Q: An arginine stands on a loop of the target, beside a patch of strands and loops rich in tyrosine and serine. The protein is a LAGLIDADG homing endonuclease domain-containing protein from Candidatus Wolfebacteria bacterium, and the binder is a helical minibinder of 79 residues.

The target sequence is MQNLTKKQSSNQQNLIEEQIKTGHNTNKEIETDPNYIIWLINSYGSFGFTSSGLYRNKIPTFQLKMTVNKIKFLEQIRNYLGLKNKIYKYHYQDKDKSKREPQAILIIRDFKQLKDIIIPFFYKKLTGEKRSQFIKWLEKIGHDPEVSDRFKSLYRLYKLGAYDTNPQFTEKFKD

The starting binder is EYFLDRAGEAIENMEGVPPGLLMQMILLYQDVEFVFEDLDEARKRRMDALLQQAVESIANGGDEEDLERYQRQMRRVLQ

This is the structural model for those sequences.
Amino acid sequence: MQNLTKKQSSNQQNLIEEQIKTGHNTNKEIETDPNYIIWLINSYGSFGFTSSGLYRNKIPTFQLKMTVNKIKFLEQIRNYLGLKNKIYKYHYQDKDKSKREPQAILIIRDFKQLKDIIIPFFYKKLTGEKRSQFIKWLEKIGHDPEVSDRFKSLYRLYKLGAYDTNPQFTEKFKD
Amino acid sequence: EYFLDRAGEAIENMEGVPPGLLMQMILLYQDVEFVFEDLDEARKRRMDALLQQAVESIANGGDEEDLERYQRQMRRVLQ
């Protein structure tokens, strides 16, 4: 019994994570709290770079991937961030009867969404290892010659302290 | 009207597509969407037709070689 015998956590934070992992929460328990969104991203999110094959250059990318049974959490995160991006589903055809579950992914590569939503939301909210990854990601945007030039201003805004000081970015998620 | 306006839904509803190939389709769609406003009308029509052909090919069992041929043609549109 996979879902029924899943090992429970031994503390409060692990209990919250277990509720999220099972998809068995009420809307009230996972809705609009920024701390829950940060915890979801630490568990399921990544900052990276992608290429479509249409260009040689790569694009800064934020993605959030969960099993399909958790798609309501992805929709709530999308709604909280004010995004309308599609959530894509995929199935492992040869693995449907095995241990591999269908996945849902939210993937953000748009310059204005990265500049005005993704980076401002996470700039002061990530800590520890995930913050180190986020900062390294910003540094790579600025210094990696394979990253598309049109994204370099994201790094320059970071170095100028705009995400610390400019109300355009600091006020968006204050409430 | 352009296929691009419904391409995201078409890709979202694909079934049986290997995950790596589906990811390539998503990335391709997003990059086409990004450049589309900068194209003249003739290039818009050509790019849109290539995107539609790529989506239909993959939905009907096409593989990475099929997708790569469409990507090559799309790169020529951007030249």

How are its mutants judged?

A: Structures and outcomes alike are computed, and no experiment backs any statement about binding. Each mutant is built on the reference, the best design so far, and compared with it. Its substitutions, always in the binder, carry forward only if it ranks higher.

Q: What happens with isoleucine 26 to tryptophan and tyrosine 29 to leucine? Both are in helix 2, where Ile26 rests on target Tyr88 and Tyr29 only grazes it.

A: The mutant ranks about level, so the reference stands. Trp26 keeps Tyr88 and hydrogen-bonds to the backbone of target Lys89, while Leu29 finds no steady partner. Binder Ile11 and Glu12 leave Tyr88, so gains and losses may cancel.

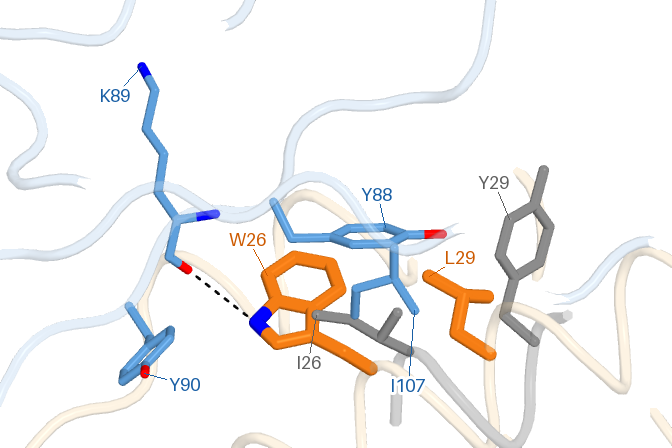
Isoleucine 26 to tryptophan and tyrosine 29 to leucine near Tyr88 and Lys89, with old side chains gray, new ones orange and target residues blue. Each close-up shows one of several predicted models, with close polar atoms joined by dashes; the description keeps to bonds found in a majority of the models.

Q: And proline 19 to tyrosine? Pro19, early in helix 2, lies against target Tyr90 and Tyr92.

A: This ranks higher and becomes the reference. Tyr19 packs against target Tyr90 and Ile105, and its backbone hydrogen-bonds to Tyr90. The longer reach probably helps, as may the backbone NH that proline lacks.

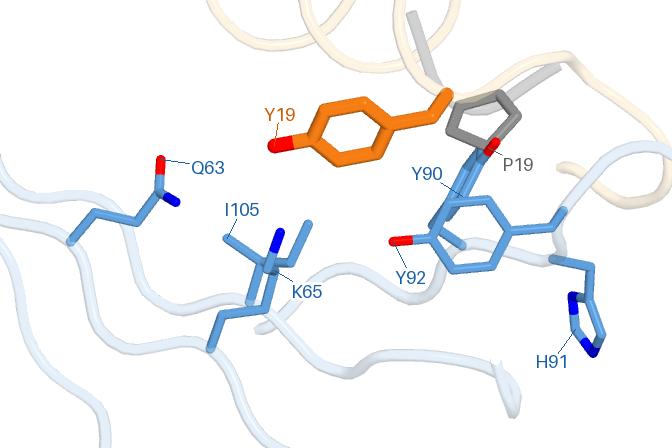
Proline 19 to tyrosine, with target Tyr90, Tyr92 and Ile105.

Q: Glu12 in helix 1 now touches target Lys86 and Tyr88, and Leu78 in helix 4 touches target Leu54 and Tyr55. What of glutamate 12 to aspartate with leucine 78 to phenylalanine?

A: The pair is predicted to bind more weakly. Asp12 forms a salt bridge with Lys86 but gives up Tyr88, and Phe78 keeps only Leu54. Either lost tyrosine contact could be responsible.

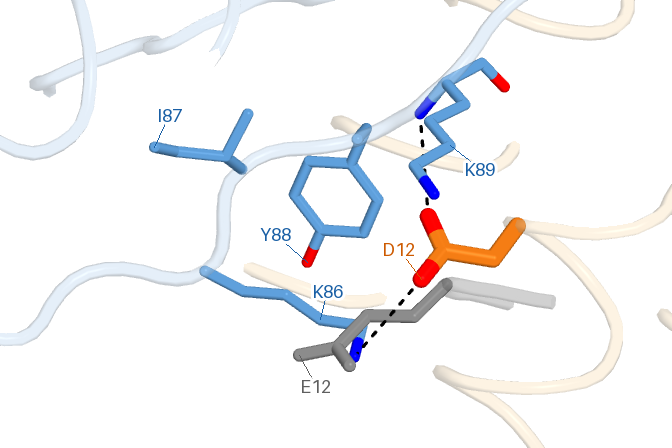
Glutamate 12 to aspartate, with target Lys86 and Tyr88.

Q: Suppose glutamate 12 to aspartate comes with tyrosine 19 to proline, changing the residues on target Lys86 and Tyr88 and on target Tyr90 and Ile105?

A: That ranks lower. Asp12 again pairs with Lys86 and misses Tyr88. Pro19 returns to target Tyr90 and Tyr92, without the hydrogen bond or Ile105. Undoing the earlier gain probably contributes.

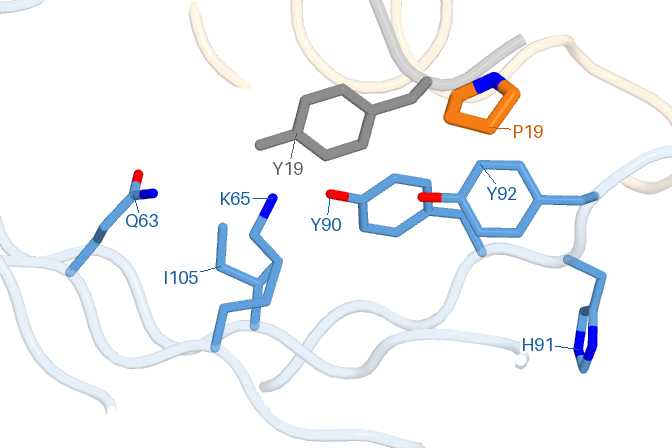
Tyrosine 19 to proline, with target Tyr90, Tyr92 and Ile105.

Q: What about glutamate 12 to alanine alone, at that contact with target Lys86 and Tyr88?

A: Predicted binding is weaker. Ala12 merely brushes target Tyr88 and Lys89. Together with the aspartate mutants, this suggests that glutamate's length is useful, with its charge suiting the nearby lysines.

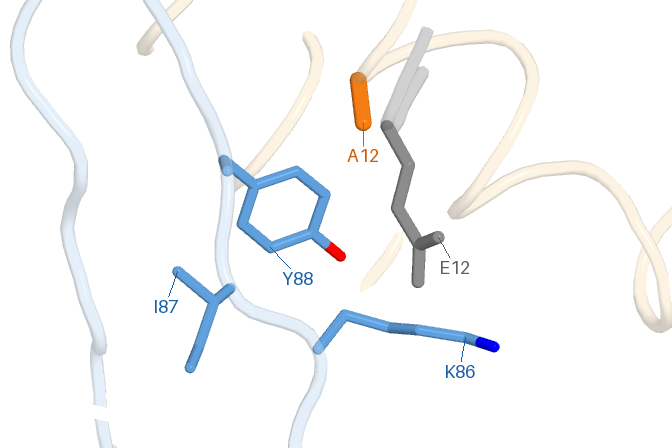
Glutamate 12 to alanine, with target Lys86 and Tyr88.

Q: Take isoleucine 26 to histidine and leucine 28 to phenylalanine. The old residues lie on target Tyr88 and Leu54, respectively.

A: The mutant ranks far lower. His26 contacts target Tyr88 and Tyr90, but Phe28 hardly reaches target Ser52 and Leu54, and binder Ile11 and Glu12 slip off Tyr88. A polar ring may suit this patch poorly, or Phe28 may fit badly; the effects cannot be separated.

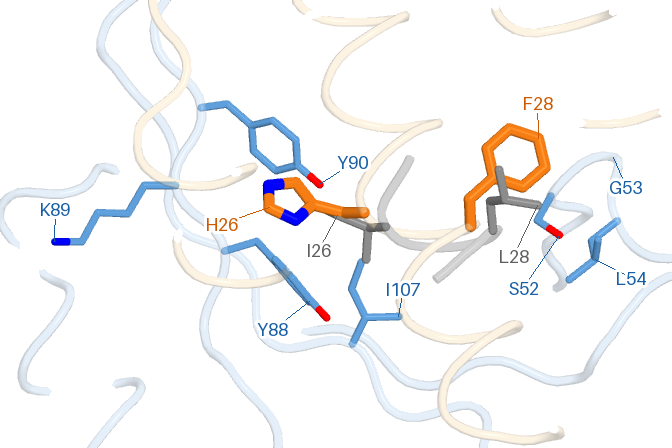
Isoleucine 26 to histidine and leucine 28 to phenylalanine, with target Leu54, Tyr88 and Tyr90.

Q: How do proline 18 to glutamine and phenylalanine 34 to histidine fare? Loop residue Pro18 touches target Gln93, and Phe34 in helix 2 lies against target Arg109 and Asp110.

A: They rank much lower, and the binder cannot be placed reliably, so there are no new contacts to read. A looser loop or the loss of a nonpolar ring could each be the cause.

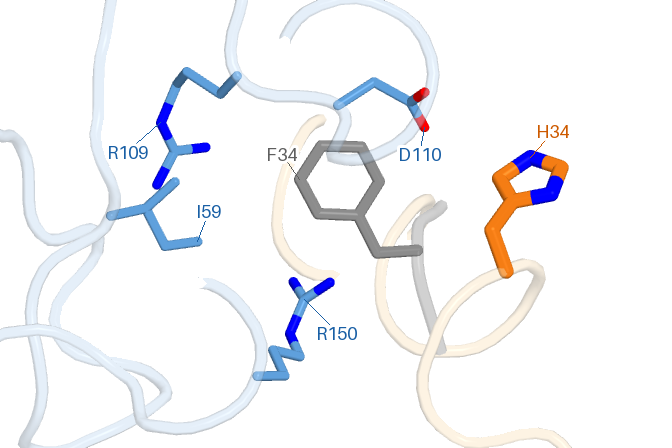
Phenylalanine 34 to histidine, laid onto the reference pose, with target Arg109 and Asp110.

Q: Leu22 in helix 2 leans on target Tyr90. What does leucine 22 to valine do?

A: The ranking is essentially unchanged, and Leu22 stays. Val22 still reaches Tyr90, so a smaller nonpolar side chain seems sufficient for that contact.

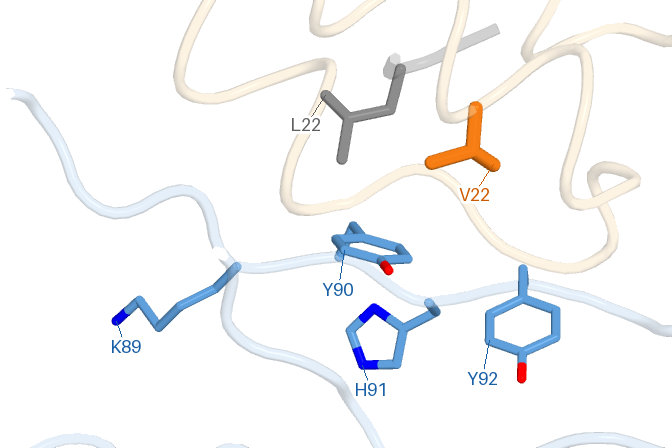
Leucine 22 to valine, with target Tyr90.

Q: And leucine 27 to glycine with leucine 78 to phenylalanine? Leu27 in helix 2 sits among target Thr50, Ser52 and Arg109, and Leu78 on target Leu54 and Tyr55.

A: Much weaker binding is predicted. Gly27 retains only a faint touch on Arg109, whereas Phe78 keeps both partners. Glycine leaves a gap and tends to destabilize helices, making it the likelier cause, though it is not isolated here.

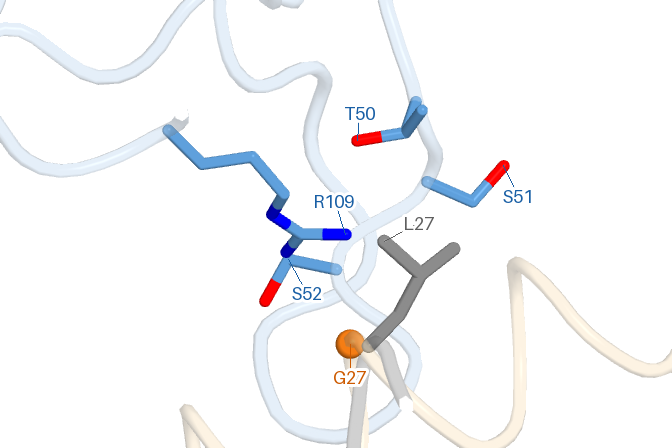
Leucine 27 to glycine, with target Thr50, Ser52 and Arg109.

Q: What if the only substitution is leucine 27 to methionine, in that same spot by target Thr50, Ser52 and Arg109?

A: It ranks lower. Met27 keeps Thr50 and Arg109, hydrogen-bonds to the latter through its backbone, and trades Ser52 for target Ile107. Binder Phe34 also shifts from Arg109 to target Arg150. Leucine's branched shape may fill this space better than a flexible chain.

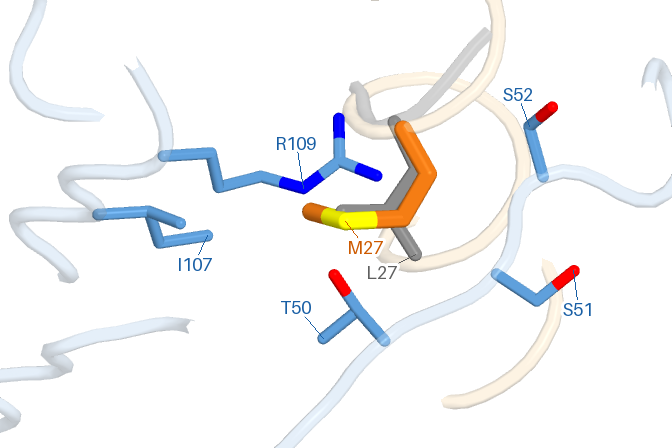
Leucine 27 to methionine, with target Thr50, Ser52, Ile107 and Arg109.

Q: Consider tyrosine 19 to phenylalanine and glutamine 30 to aspartate. Tyr19 engages target Tyr90 and Ile105, while Gln30 in helix 2 hydrogen-bonds to target Arg109 and the backbone of target Ile107.

A: This mutant falls far below the reference. Phe19 still packs against Tyr90 but loses the hydrogen bond and Ile105. Asp30 gains a salt bridge to Arg109 and loses the bond to Ile107, being shorter and lacking an amide donor. Binder Glu37 also nears the like-charged target Asp110. The new charge pair apparently cannot offset all this.

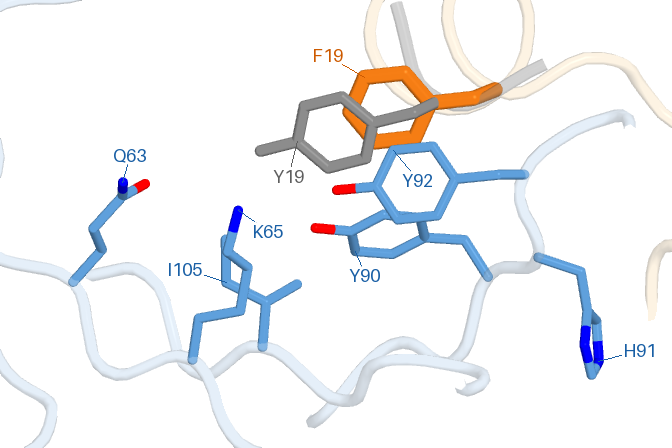
Tyrosine 19 to phenylalanine, with target Tyr90 and Ile105.

Q: Asp31 in helix 2 forms a salt bridge with target Arg109, hydrogen-bonds to target Ser52 and touches target Leu54 and Tyr55. What comes of aspartate 31 to asparagine?

A: It is predicted to bind far more weakly. Asn31 still touches Ser52 and Leu54 and hydrogen-bonds to Arg109, but the salt bridge, the Ser52 hydrogen bond and the Tyr55 contact disappear. The two side chains are nearly the same size, which points to the negative charge as the important feature.

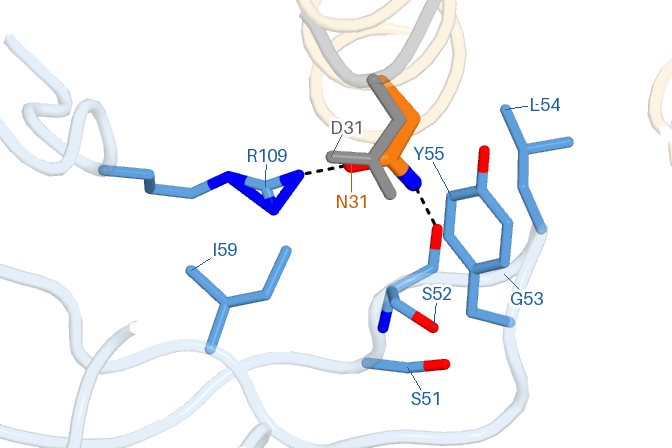
Aspartate 31 to asparagine, with target Ser52, Leu54, Tyr55 and Arg109.

Q: What about glutamine 30 to lysine with aspartate 31 to proline? Both old residues hold target Arg109, with Gln30 also bonding to target Ile107 and Asp31 to target Ser52.

A: The ranking is far lower, and no trustworthy binding pose emerges. Lysine would bring positive charge toward the arginine, while proline removes the acid and can disrupt the helix. Either might suffice.

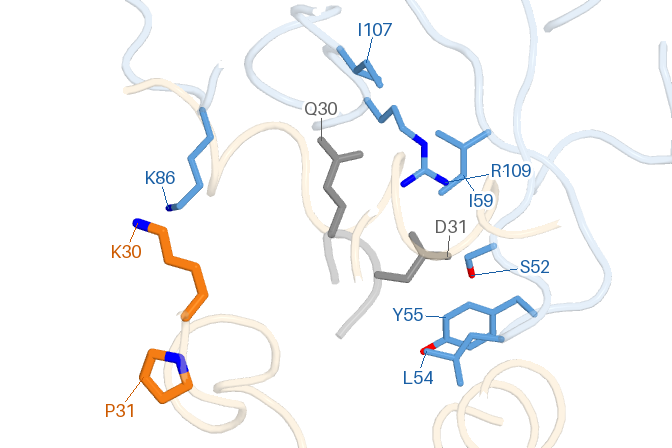
Glutamine 30 to lysine and aspartate 31 to proline, laid onto the reference pose, with target Ser52, Ile107 and Arg109.

Q: And isoleucine 26 to leucine with phenylalanine 34 to methionine? Ile26 contacts target Tyr88, and Phe34 target Arg109 and Asp110.

A: Together they rank lower. Leu26 stays on Tyr88, though binder Ile11 and Glu12 leave it, and Met34 keeps only Asp110. A flat ring may lie against arginine better than methionine does, but either substitution could carry the cost.

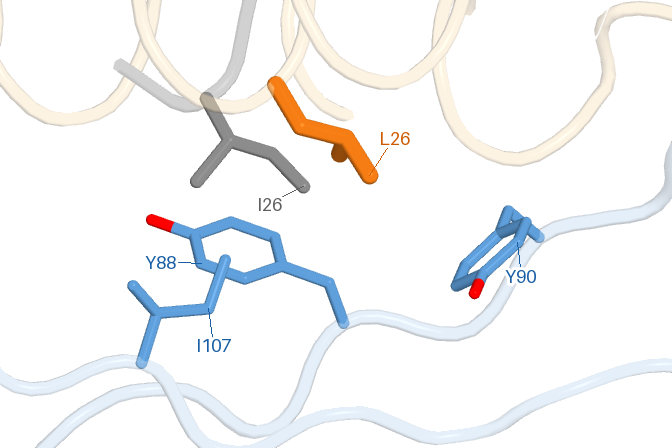
Isoleucine 26 to leucine, with target Tyr88, Tyr90 and Ile107.

Q: How about leucine 22 to phenylalanine and methionine 74 to leucine? Leu22 meets target Tyr90, and Met74 in helix 4 meets target Leu54.

A: The mutant is predicted to bind more tightly and takes over as the reference. Phe22 spans target Tyr88 and Tyr90, and the backbone of binder Val17 gains a hydrogen bond to Tyr90. Leu74 scarcely contacts Leu54. Reaching both tyrosines is a plausible benefit, although neither substitution appears alone.

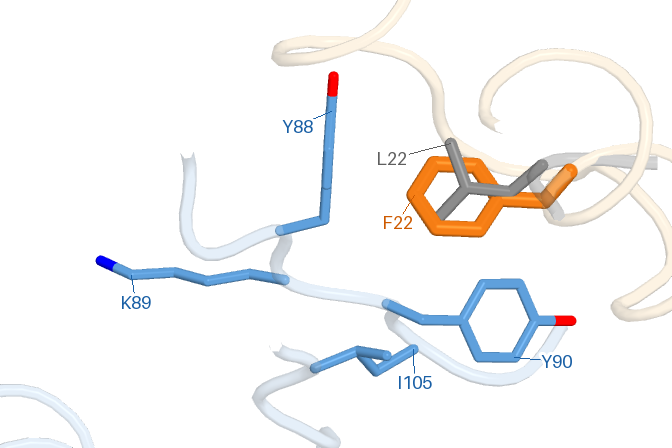
Leucine 22 to phenylalanine, with target Tyr88 and Tyr90.

Q: With that reference, what follows from isoleucine 26 to tyrosine, at the contact with target Tyr88?

A: It ranks far lower. Tyr26 touches Tyr88 and target Ile107, while binder Tyr19 loses target Ile105. These contacts do not explain so large a drop. Size alone is a doubtful reason, since tryptophan is tolerated in an earlier mutant, albeit with different neighbors.

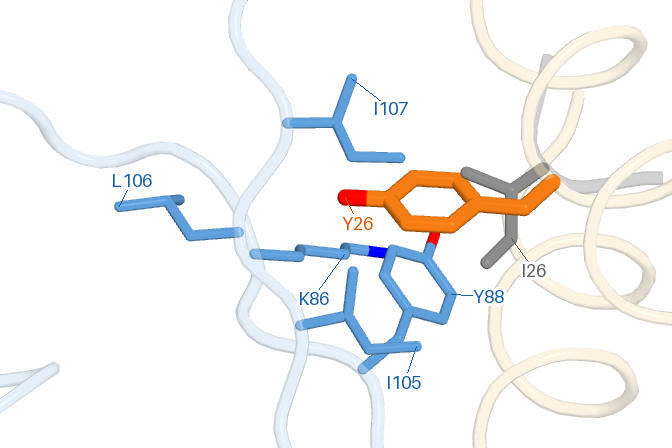
Isoleucine 26 to tyrosine, with target Tyr88, Ile105 and Ile107.

Q: What of methionine 23 to phenylalanine and tyrosine 29 to valine? In helix 2, Met23 rests on target Ile107 and Tyr29 skims target Tyr88.

A: This ranks higher and becomes the reference. Phe23 covers target Thr50 and Gln63 as well as Ile107, and binder Ile26 now reaches Ile107 too. Val29 remains marginal to the interface. Broader packing across the strands is the likely gain, but the credit belongs to the pair.

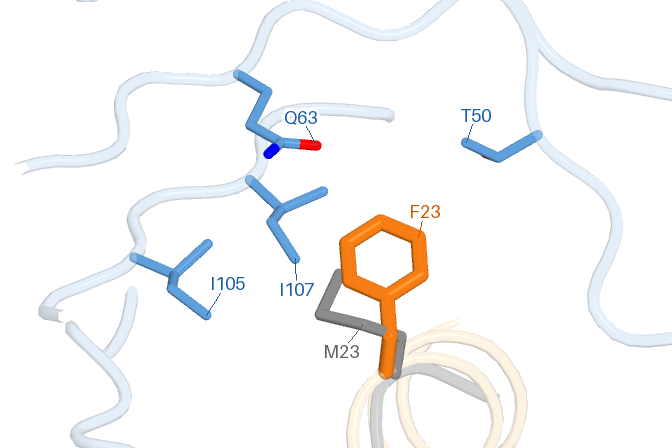
Methionine 23 to phenylalanine, with target Thr50, Gln63 and Ile107.

Q: Which design is best overall?

A: That last mutant, which carries Tyr19, Phe22, Phe23, Val29 and Leu74. It ranks far higher than the starting binder, and its interface is predicted with confidence.

Its sequence is EYFLDRAGEAIENMEGVPYGLFFQMILLVQDVEFVFEDLDEARKRRMDALLQQAVESIANGGDEEDLERYQRQLRRVLQ

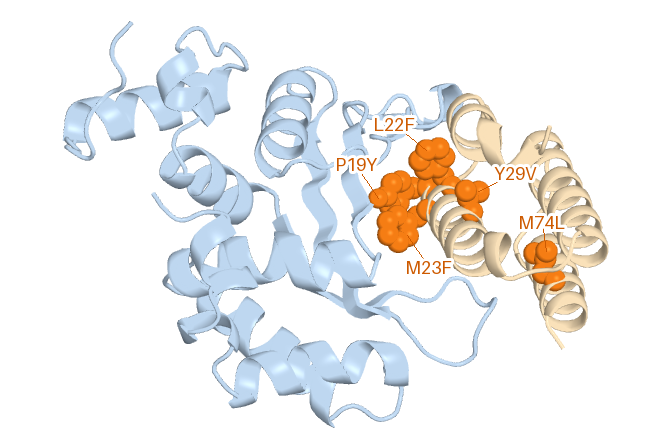
The final complex, with the target pale blue, the binder pale orange and side chains that differ from the start as orange spheres.

Q: What does this target want from a binder?

A: The predictions favor an interface carried by helix 2, with polar and nonpolar parts. In the polar part, binder Asp31 supplies a negative charge for target Arg109 and a hydrogen bond to target Ser52, while the Gln30 amide links Arg109 with the target backbone at Ile107. Binder Leu27 and Phe34 add branched and aromatic packing around that arginine.

Along the strands, they favor aromatic rings at binder positions 19, 22 and 23, covering target Tyr88, Tyr90, Ile105 and Ile107, with isoleucine alongside at 26. At the edges, binder Glu12 reaches target Lys86 and Lys89, and Gln71, Arg75 and Leu78 of helix 4 hold the target loop from Ser52 to Tyr55. Binder position 29 seems permissive.

The predictions argue against neutralizing binder position 31, shortening 12, or placing tyrosine at 26 or methionine at 27. Less certainly, because the evidence comes from paired substitutions, they disfavor glycine or proline in the middle of helix 2, replacing Gln30 with a charged residue, and giving up Phe34.